Engineer: The target is a type II toxin-antitoxin system RelE/ParE family toxin.

Target sequence: MSLRLRITRRAAAQIETAAAWWMQHRPLAPHAFTDDLEAAFDLLLRQPGAGTPIANVPLVGVRRLNLGRIRYYLYYRAQQKELVVLALWHTSRRGLPPL

Starting nanobody, numbered sequentially along the chain: EVQLLESGGGEVQPGGSLRLSCAASGFTILINYMSWYRQAPGKQREWVSTIIYAGSTEYAESVKGRFTISRDNAKNTLYLQMSSLRAEDTAVYYCAAIRYPEEEPDIEDESEYDYWGQGTLVTVKP

Folding the sequences together gives this model.
Amino acid sequence: MSLRLRITRRAAAQIETAAAWWMQHRPLAPHAFTDDLEAAFDLLLRQPGAGTPIANVPLVGVRRLNLGRIRYYLYYRAQQKELVVLALWHTSRRGLPPL
Amino acid sequence: EVQLLESGGGEVQPGGSLRLSCAASGFTILINYMSWYRQAPGKQREWVSTIIYAGSTEYAESVKGRFTISRDNAKNTLYLQMSSLRAEDTAVYYCAAIRYPEEEPDIEDESEYDYWGQGTLVTVKP
Repeated sequence: MSLRLRITRRAAAQIETAAAWWMQHRPLAPHAFTDDLEAAFDLLLRQPGAGTPIANVPLVGVRRLNLGRIRYYLYYRAQQKELVVLALWHTSRRGLPPL
Repeated sequence: EVQLLESGGGEVQPGGSLRLSCAASGFTILINYMSWYRQAPGKQREWVSTIIYAGSTEYAESVKGRFTISRDNAKNTLYLQMSSLRAEDTAVYYCAAIRYPEEEPDIEDESEYDYWGQGTLVTVKP
């Protein structure tokens, strides 16, 4: 019954950029980004329906989870035995990330 | 620039313990496949252990129950706790990473790995 985590190259690049930014600009909260992202992955692997469905995108079943403390949306889809992370997108940005 | 830097190797008696570290820079280990490999003198390099995602772990049968892979995501550091060491564990231990896998990789296939450390020597005395 367990899903396996998969991260697209695009999402991985976004996560790497965000992690580097967080280390540089939020040194008083050095664990917040990684703690919250890890918790999000754990949650979604147990409850892939926790996020909000996203309409009007080419992929079926896209959802997003609001990571409020670190101010990112995590875009993903669940398919068969995989949880596929599609994007990490700052909540202040307008519109949808490329999916 | 990606770097993987192993440390913690040394000499130990049979039955002893060592903890290896691999400090990563240039990428976050949280989202990448992180593995330990080892190469005994005159032998092919072999897979030891992989941490697939923030806690999902796999081990070669020869080390299962004796070695524990772990990581500290905030320090961007991978660990291998080795216990109940045996003479056959003598090898150079390498940290390796698969960065941005598009599909589930074959973790036992060296050609899947994008980055390798320089290695740290573990010697278990007879």

Analyst: However plausible, the structures and binding effects here are predictions, not measurements.

Engineer: The first mutant changes tyrosine 53 to phenylalanine in the binder's CDR2. What happens?

Analyst: Tyr53 rests against the target's Leu5 and Phe41 and hydrogen-bonds to its Glu38 backbone. Predicted binding is about the same, so the starting design remains the baseline. Phenylalanine keeps both nonpolar contacts, which suggests that the hydroxyl's bond adds little.

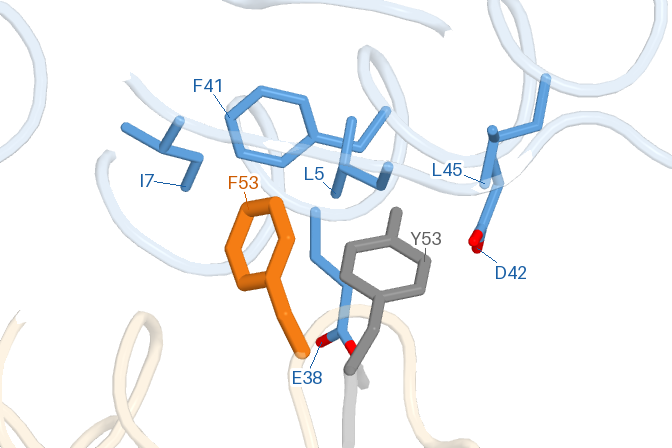
Tyrosine 53 (gray) to phenylalanine (orange), with target residues including Leu5, Glu38 and Phe41 in blue. In every panel, a dashed line is a polar contact in that particular model; a bond that most other predictions lack is treated as absent in the text.

Engineer: What about glutamate 104 to aspartate, in CDR3?

Analyst: Glu104 only grazes the target's Arg4. The prediction hardly moves, and the swap is set aside. Aspartate forms a salt bridge with Arg4, and binder Tyr53 gains a hydrogen bond to the target's Leu5 backbone, but neither brings an evident benefit.

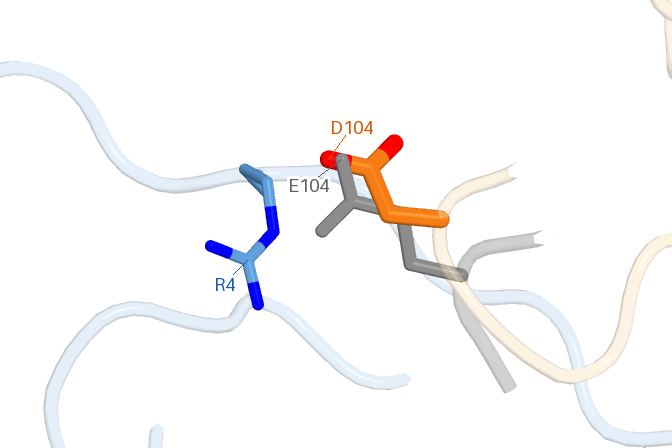
Glutamate 104 to aspartate, beside target Arg4.

Engineer: And isoleucine 31 to methionine, in CDR1?

Analyst: Ile31 nestles among the target's Ile7, Ala12, Ile15 and Glu16. This is a predicted loss, and the mutant cannot be placed reliably on the target. A compact, branched side chain may fit between strand and helix better than a long, flexible one.

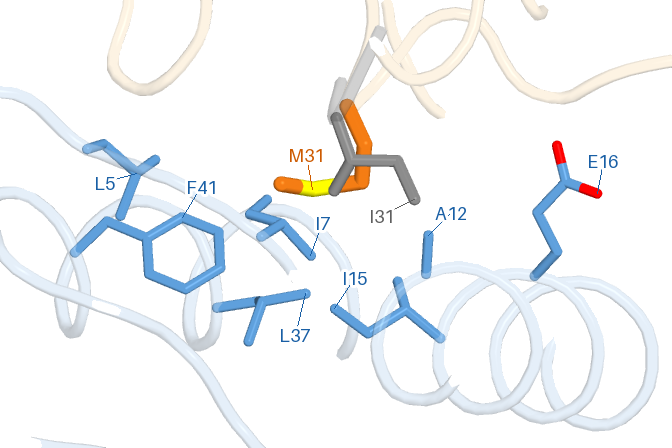
Isoleucine 31 to methionine, among target Ile7, Ala12, Ile15 and Glu16.

Engineer: In the same loop, how does threonine 28 to isoleucine fare?

Analyst: Thr28 touches the target's Glu16 and Ala19, and its backbone hydrogen-bonds to that glutamate. The mutant is expected to be a stronger binder and becomes the baseline. Ile28 keeps the backbone bond and the Ala19 contact, while binder Leu30 now reaches target Phe41. A nonpolar side chain probably suits the alanine better and may help seat the loop.

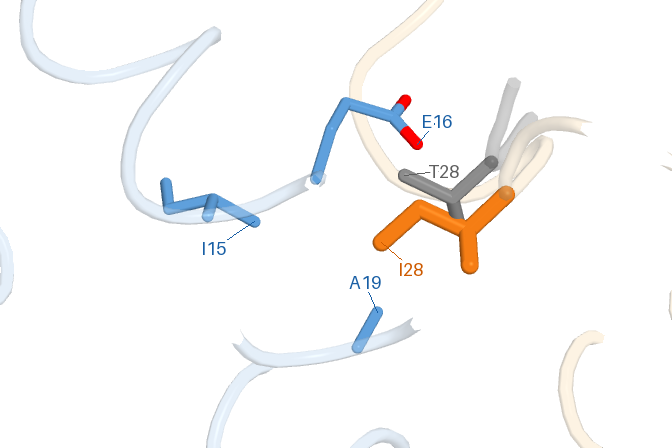
Threonine 28 to isoleucine, near target Ile15, Glu16 and Ala19.

Engineer: What does arginine 99 to tyrosine do in CDR3?

Analyst: Arg99 makes only glancing contact with target Glu16. The swap gives a predicted loss. Tyrosine engages Glu16 no more closely, and binder Leu30 leaves target Phe41. That lost packing may outweigh new contacts elsewhere, including a salt bridge from binder Arg71 to target Glu38.

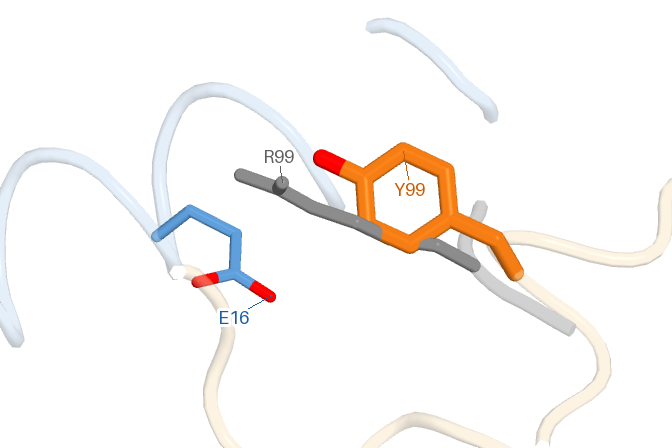
Arginine 99 to tyrosine, beside target Glu16.

Engineer: Suppose CDR1 takes two swaps, phenylalanine 27 to isoleucine and asparagine 32 to glutamate.

Analyst: Phe27 brushes target Glu16, and Asn32 hydrogen-bonds to it. The pair is expected to make a weaker binder. The nanobody shifts: Ile27 has no lasting contact, Glu32 meets target Leu5 and bonds to its backbone, and binder Leu30 and Ile31 lose some of their usual partners. Repulsion between Glu32 and target Glu16 could contribute, but the swaps' effects cannot be separated.

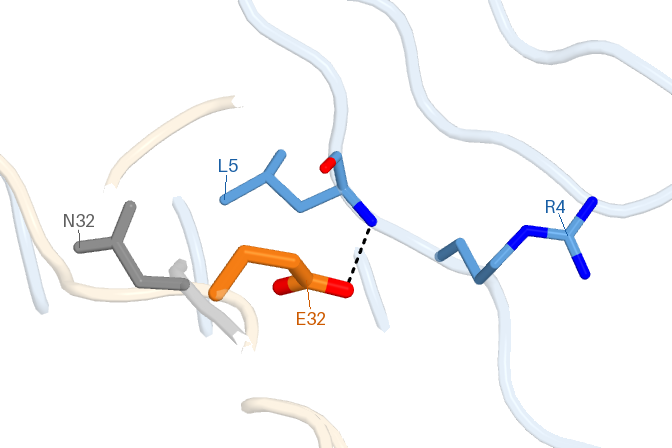
Asparagine 32 to glutamate near target Arg4 and Leu5, with the old binder overlaid on the new pose.

Engineer: How about arginine 99 to asparagine?

Analyst: In the baseline, Arg99 still just skims target Glu16. Predicted binding is essentially unchanged, so arginine stays. Asn99 has no stable partner, while binder Asn73 adds contact with target Glu38. The positive charge seems dispensable here.

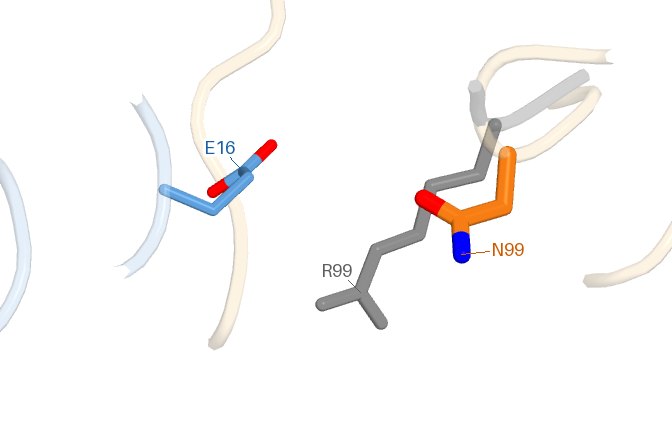
Arginine 99 to asparagine, with target Glu16.

Engineer: What if tyrosine 53 to glutamine comes together with glutamate 104 to aspartate?

Analyst: Here Tyr53 lies against target Leu5, and Glu104 scarcely reaches target Arg4. Together the swaps give a predicted gain, and both enter the baseline. Gln53 lightly touches the target's Leu5 and Ile7, while Asp104 forms a salt bridge with Arg4. The aspartate alone was neutral earlier, which hints at glutamine or the combination, but no mutant isolates glutamine.

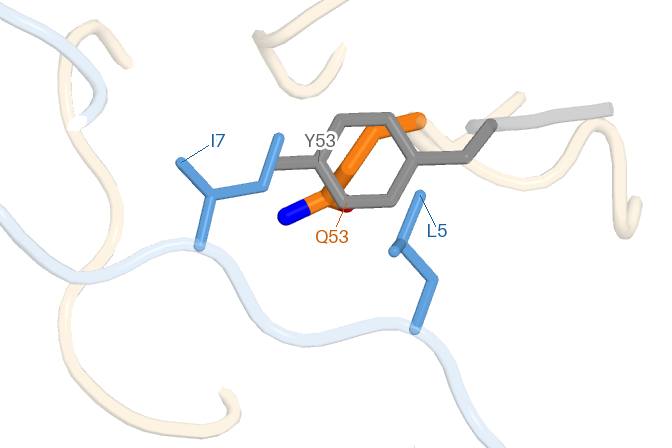
Tyrosine 53 to glutamine, near target Leu5 and Ile7.

Engineer: Back in CDR1, what follows from phenylalanine 27 to histidine?

Analyst: Phe27 has only marginal contact with target Glu16. The predicted loss is large, and no dependable binding pose emerges. So small a contact doesn't explain that; perhaps the hydrophobic ring supports the loop's shape in a way polar histidine cannot.

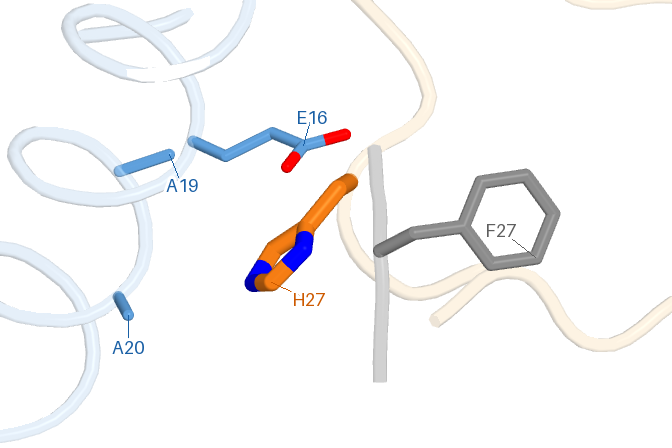
Phenylalanine 27 to histidine, near target Glu16, Ala19 and Ala20.

Engineer: And leucine 30 to lysine?

Analyst: Leu30, also in CDR1, sits against Leu37, Glu38 and Phe41 on a target helix. This mutant is expected to be a far weaker binder, and its placement is uncertain. Although lysine could in principle pair with Glu38, burying a charge beside the two hydrophobic residues is probably too costly.

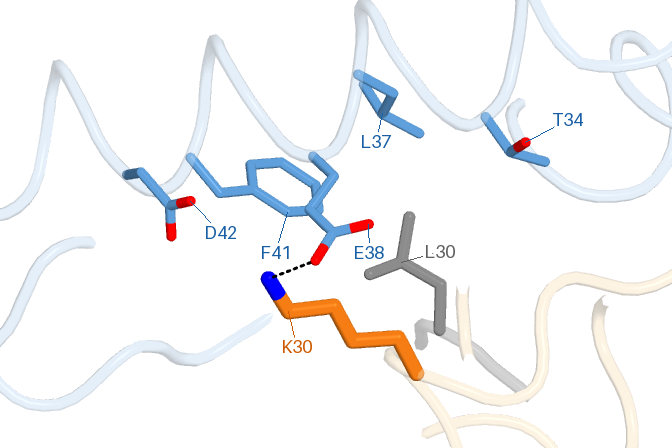
Leucine 30 to lysine, facing target Leu37, Glu38 and Phe41.

Engineer: What about leucine 30 to histidine?

Analyst: That replaces the same contacts with target Leu37, Glu38 and Phe41. Again there is a large predicted loss, with no trustworthy pose. Histidine is mostly uncharged, so polarity or shape probably matters here too.

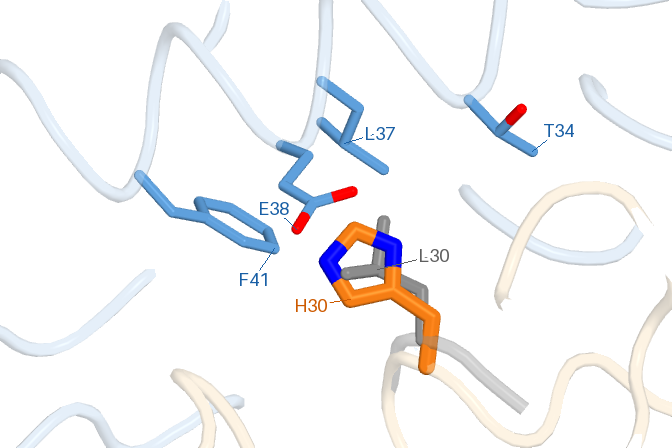
Leucine 30 to histidine, facing target Thr34, Leu37, Glu38 and Phe41.

Engineer: At the start of CDR1, how does glycine 26 to leucine do?

Analyst: Gly26 lies at the fringe of target Glu16. A much weaker binder is expected. Leucine stays peripheral, but the pose moves: binder Ile28 loses target Glu16 and Ala19, and binder Ile29 takes over the contact with target Leu37 from Leu30. Glycine may allow a backbone shape that keeps the loop in register.

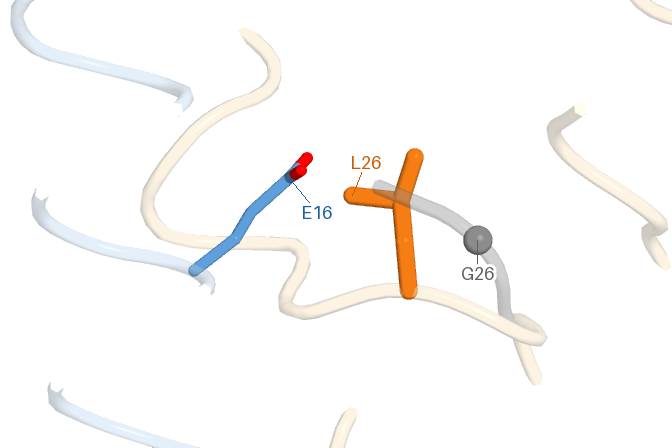
Glycine 26 to leucine near target Glu16, with the old binder overlaid on the new pose.

Engineer: In CDR2, what comes of alanine 54 to aspartate?

Analyst: Ala54 has faint contacts with the target's Leu5 and Leu45. The result is a predicted gain, so this becomes the baseline. Asp54 fits more closely against Leu5, though binder Asn32 loses its hydrogen bond to target Glu16. Closer packing may help, but the contacts don't explain why an acid is favored.

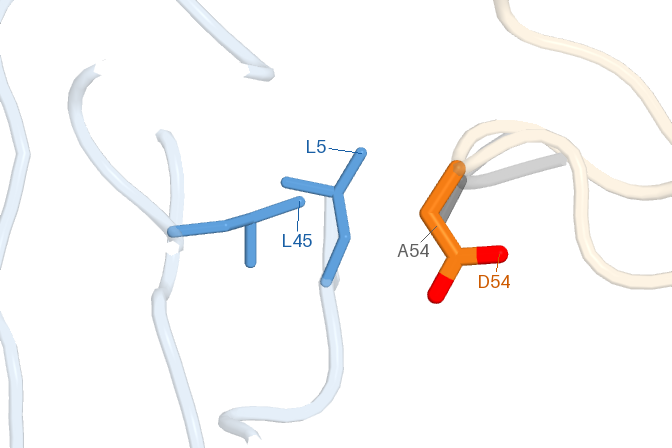
Alanine 54 to aspartate, near target Leu5 and Leu45.

Engineer: What happens with aspartate 104 to tryptophan?

Analyst: Asp104 holds the salt bridge to target Arg4. The prediction is level with the baseline, which stays. Tryptophan lies against the target's Arg4 and Arg6, so contact between its ring and the arginines may make up for the lost charge pair.

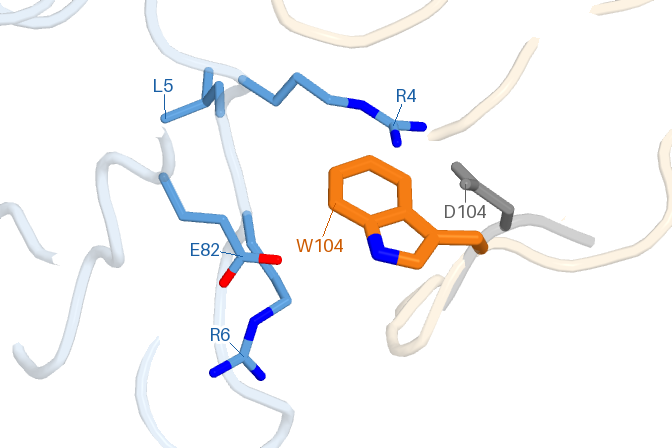
Aspartate 104 to tryptophan, with target Arg4, Leu5, Arg6 and Glu82.

Engineer: And aspartate 104 to alanine?

Analyst: The same bridge to target Arg4 is at stake. Once more no real change is predicted, and aspartate is kept. Alanine hardly reaches Arg4. Binder Glu102 gains a salt bridge to target Arg6, while binder Arg99 loses the one it now has with target Glu16. Position 104 appears tolerant, perhaps because nearby charges can find other partners.

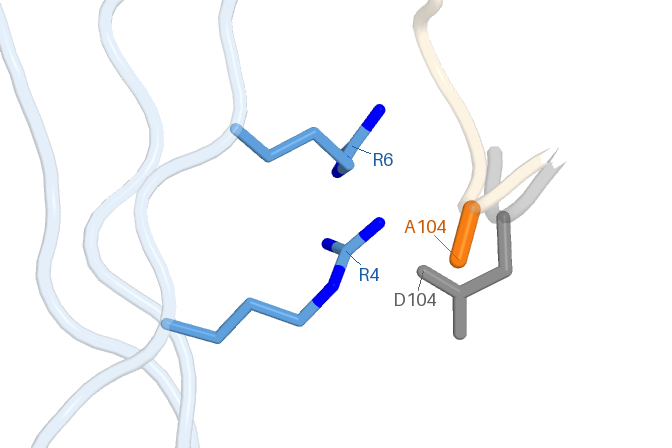
Aspartate 104 to alanine, near target Arg4 and Arg6.

Engineer: Next door in CDR3, what about glutamate 102 to aspartate plus glutamate 103 to aspartate?

Analyst: Glu102 lies along the target's Thr8 and Arg9, with hydrogen bonds from its own backbone to target Arg6 and to the backbone of Arg9. Glu103 has no regular partner. Predicted binding holds steady, and neither swap is adopted. Asp102 only skims target Arg6 through Arg9, and Asp103 brushes Arg6. The lost bonds may be worth little because water competes for them.

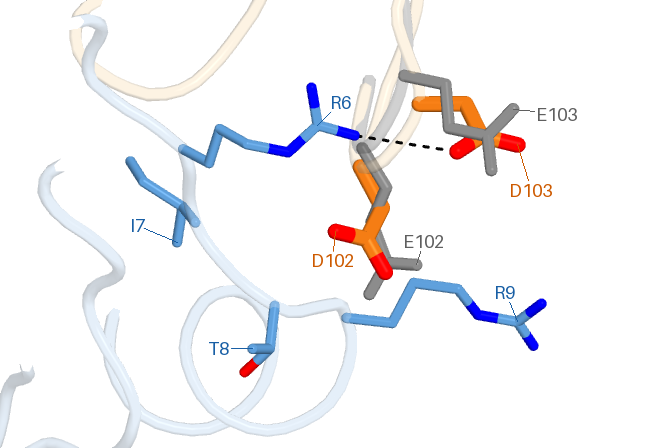
Glutamates 102 and 103 to aspartate, along target Arg6, Ile7, Thr8 and Arg9.

Engineer: How does isoleucine 28 to valine compare?

Analyst: Ile28 contacts target Ala19 and bonds through its backbone to target Glu16. The two designs are expected to bind about equally, so isoleucine stays. Valine leans on Glu16 instead, and binder Asp54 slips off target Leu5. A smaller branched, nonpolar residue seems sufficient.

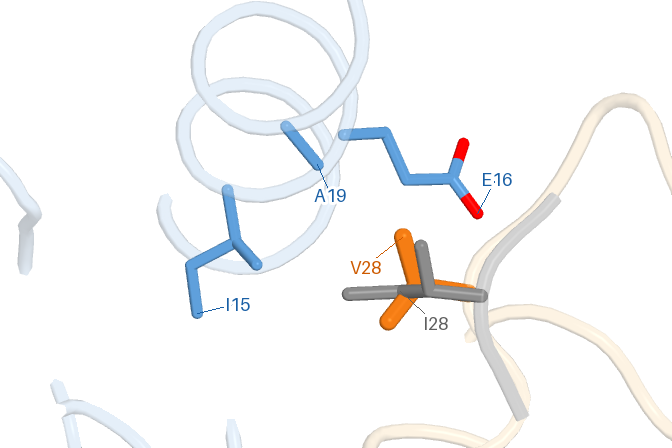
Isoleucine 28 to valine, near target Ile15, Glu16 and Ala19.

Engineer: And isoleucine 28 to valine combined with leucine 30 to phenylalanine?

Analyst: Ile28 meets the target's Glu16 and Ala19, while Leu30 covers its Leu37, Glu38 and Phe41. This pairing brings a large predicted loss. Val28 keeps the backbone bond, Phe30 trades Glu38 for target Thr34, and binder Ile31 loses contact with Phe41. Since valine alone was neutral, phenylalanine is the likely cause, its bulk perhaps disturbing the neighboring packing.

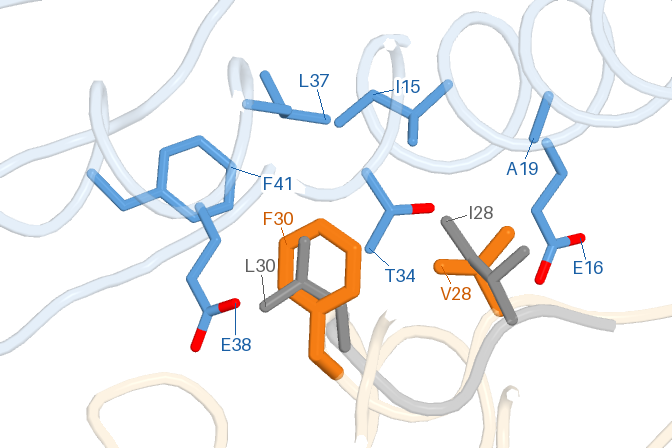
Leucine 30 to phenylalanine and isoleucine 28 to valine, with target residues including Glu16, Thr34, Leu37 and Phe41.

Engineer: What does glycine 26 to asparagine do?

Analyst: In this baseline, Gly26 has no persistent contact with the target. The mutant is expected to be a far weaker binder, and its position on the target is unresolved. As with leucine, the likely problem is loop geometry that depends on glycine's flexibility or tiny size.

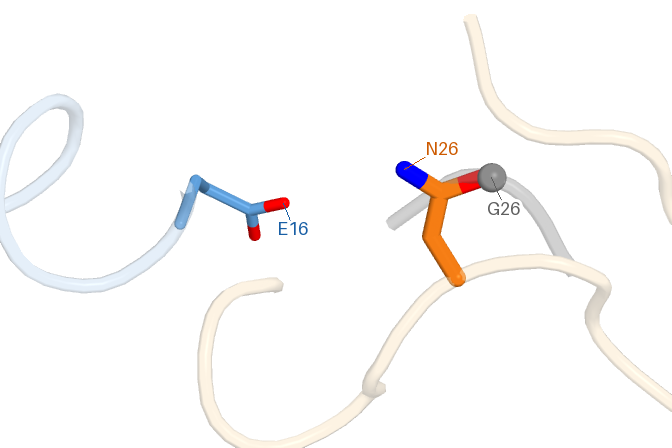
Glycine 26 to asparagine near target Glu16, with the mutant overlaid on the earlier design's pose.

Engineer: Which design comes out best overall?

Analyst: The one carrying threonine 28 to isoleucine, tyrosine 53 to glutamine, alanine 54 to aspartate and glutamate 104 to aspartate. It is expected to be a far stronger binder than the start, and its interface is modelled with confidence.

Final sequence: EVQLLESGGGEVQPGGSLRLSCAASGFIILINYMSWYRQAPGKQREWVSTIIQDGSTEYAESVKGRFTISRDNAKNTLYLQMSSLRAEDTAVYYCAAIRYPEEDPDIEDESEYDYWGQGTLVTVKP

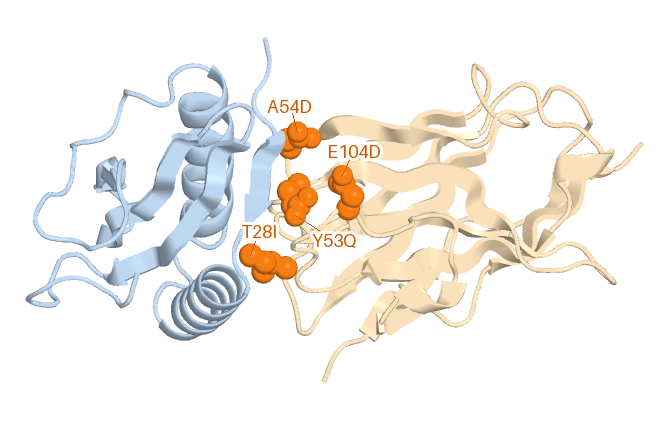
The final complex, with the target pale blue, the binder pale orange and side chains that differ from the start as orange spheres.

Engineer: So what does this target want from a binder?

Analyst: The predictions favor a closely fitted, hydrophobic CDR1. Binder Leu30 covers the target's Leu37, Glu38 and Phe41, and binder Ile31 sits among its Ile7, Ala12, Ile15, Glu16 and Phe41. Position 28 suits isoleucine or valine. Gly26 and Phe27 are worth keeping, probably to shape the loop.

Around that core, the predictions favor Gln53 and Asp54 against target Leu5, with glutamine's benefit seen only alongside Asp104. Framework Asn73 and Ala74 meet target Glu38 and His31, and binder Tyr100 meets target Ala12 and Glu16, though no swap tests those three. The acidic stretch of CDR3 faces the target's arginines but is forgiving: position 104 accepts acidic, aromatic or small side chains.

The swaps to avoid put polar or bulky residues at binder position 30, methionine at 31, histidine at 27, larger residues at 26 or tyrosine at 99, or pair isoleucine at 27 with glutamate at 32. Predicted binding appears to depend more on the fit of CDR1 than on any single salt bridge.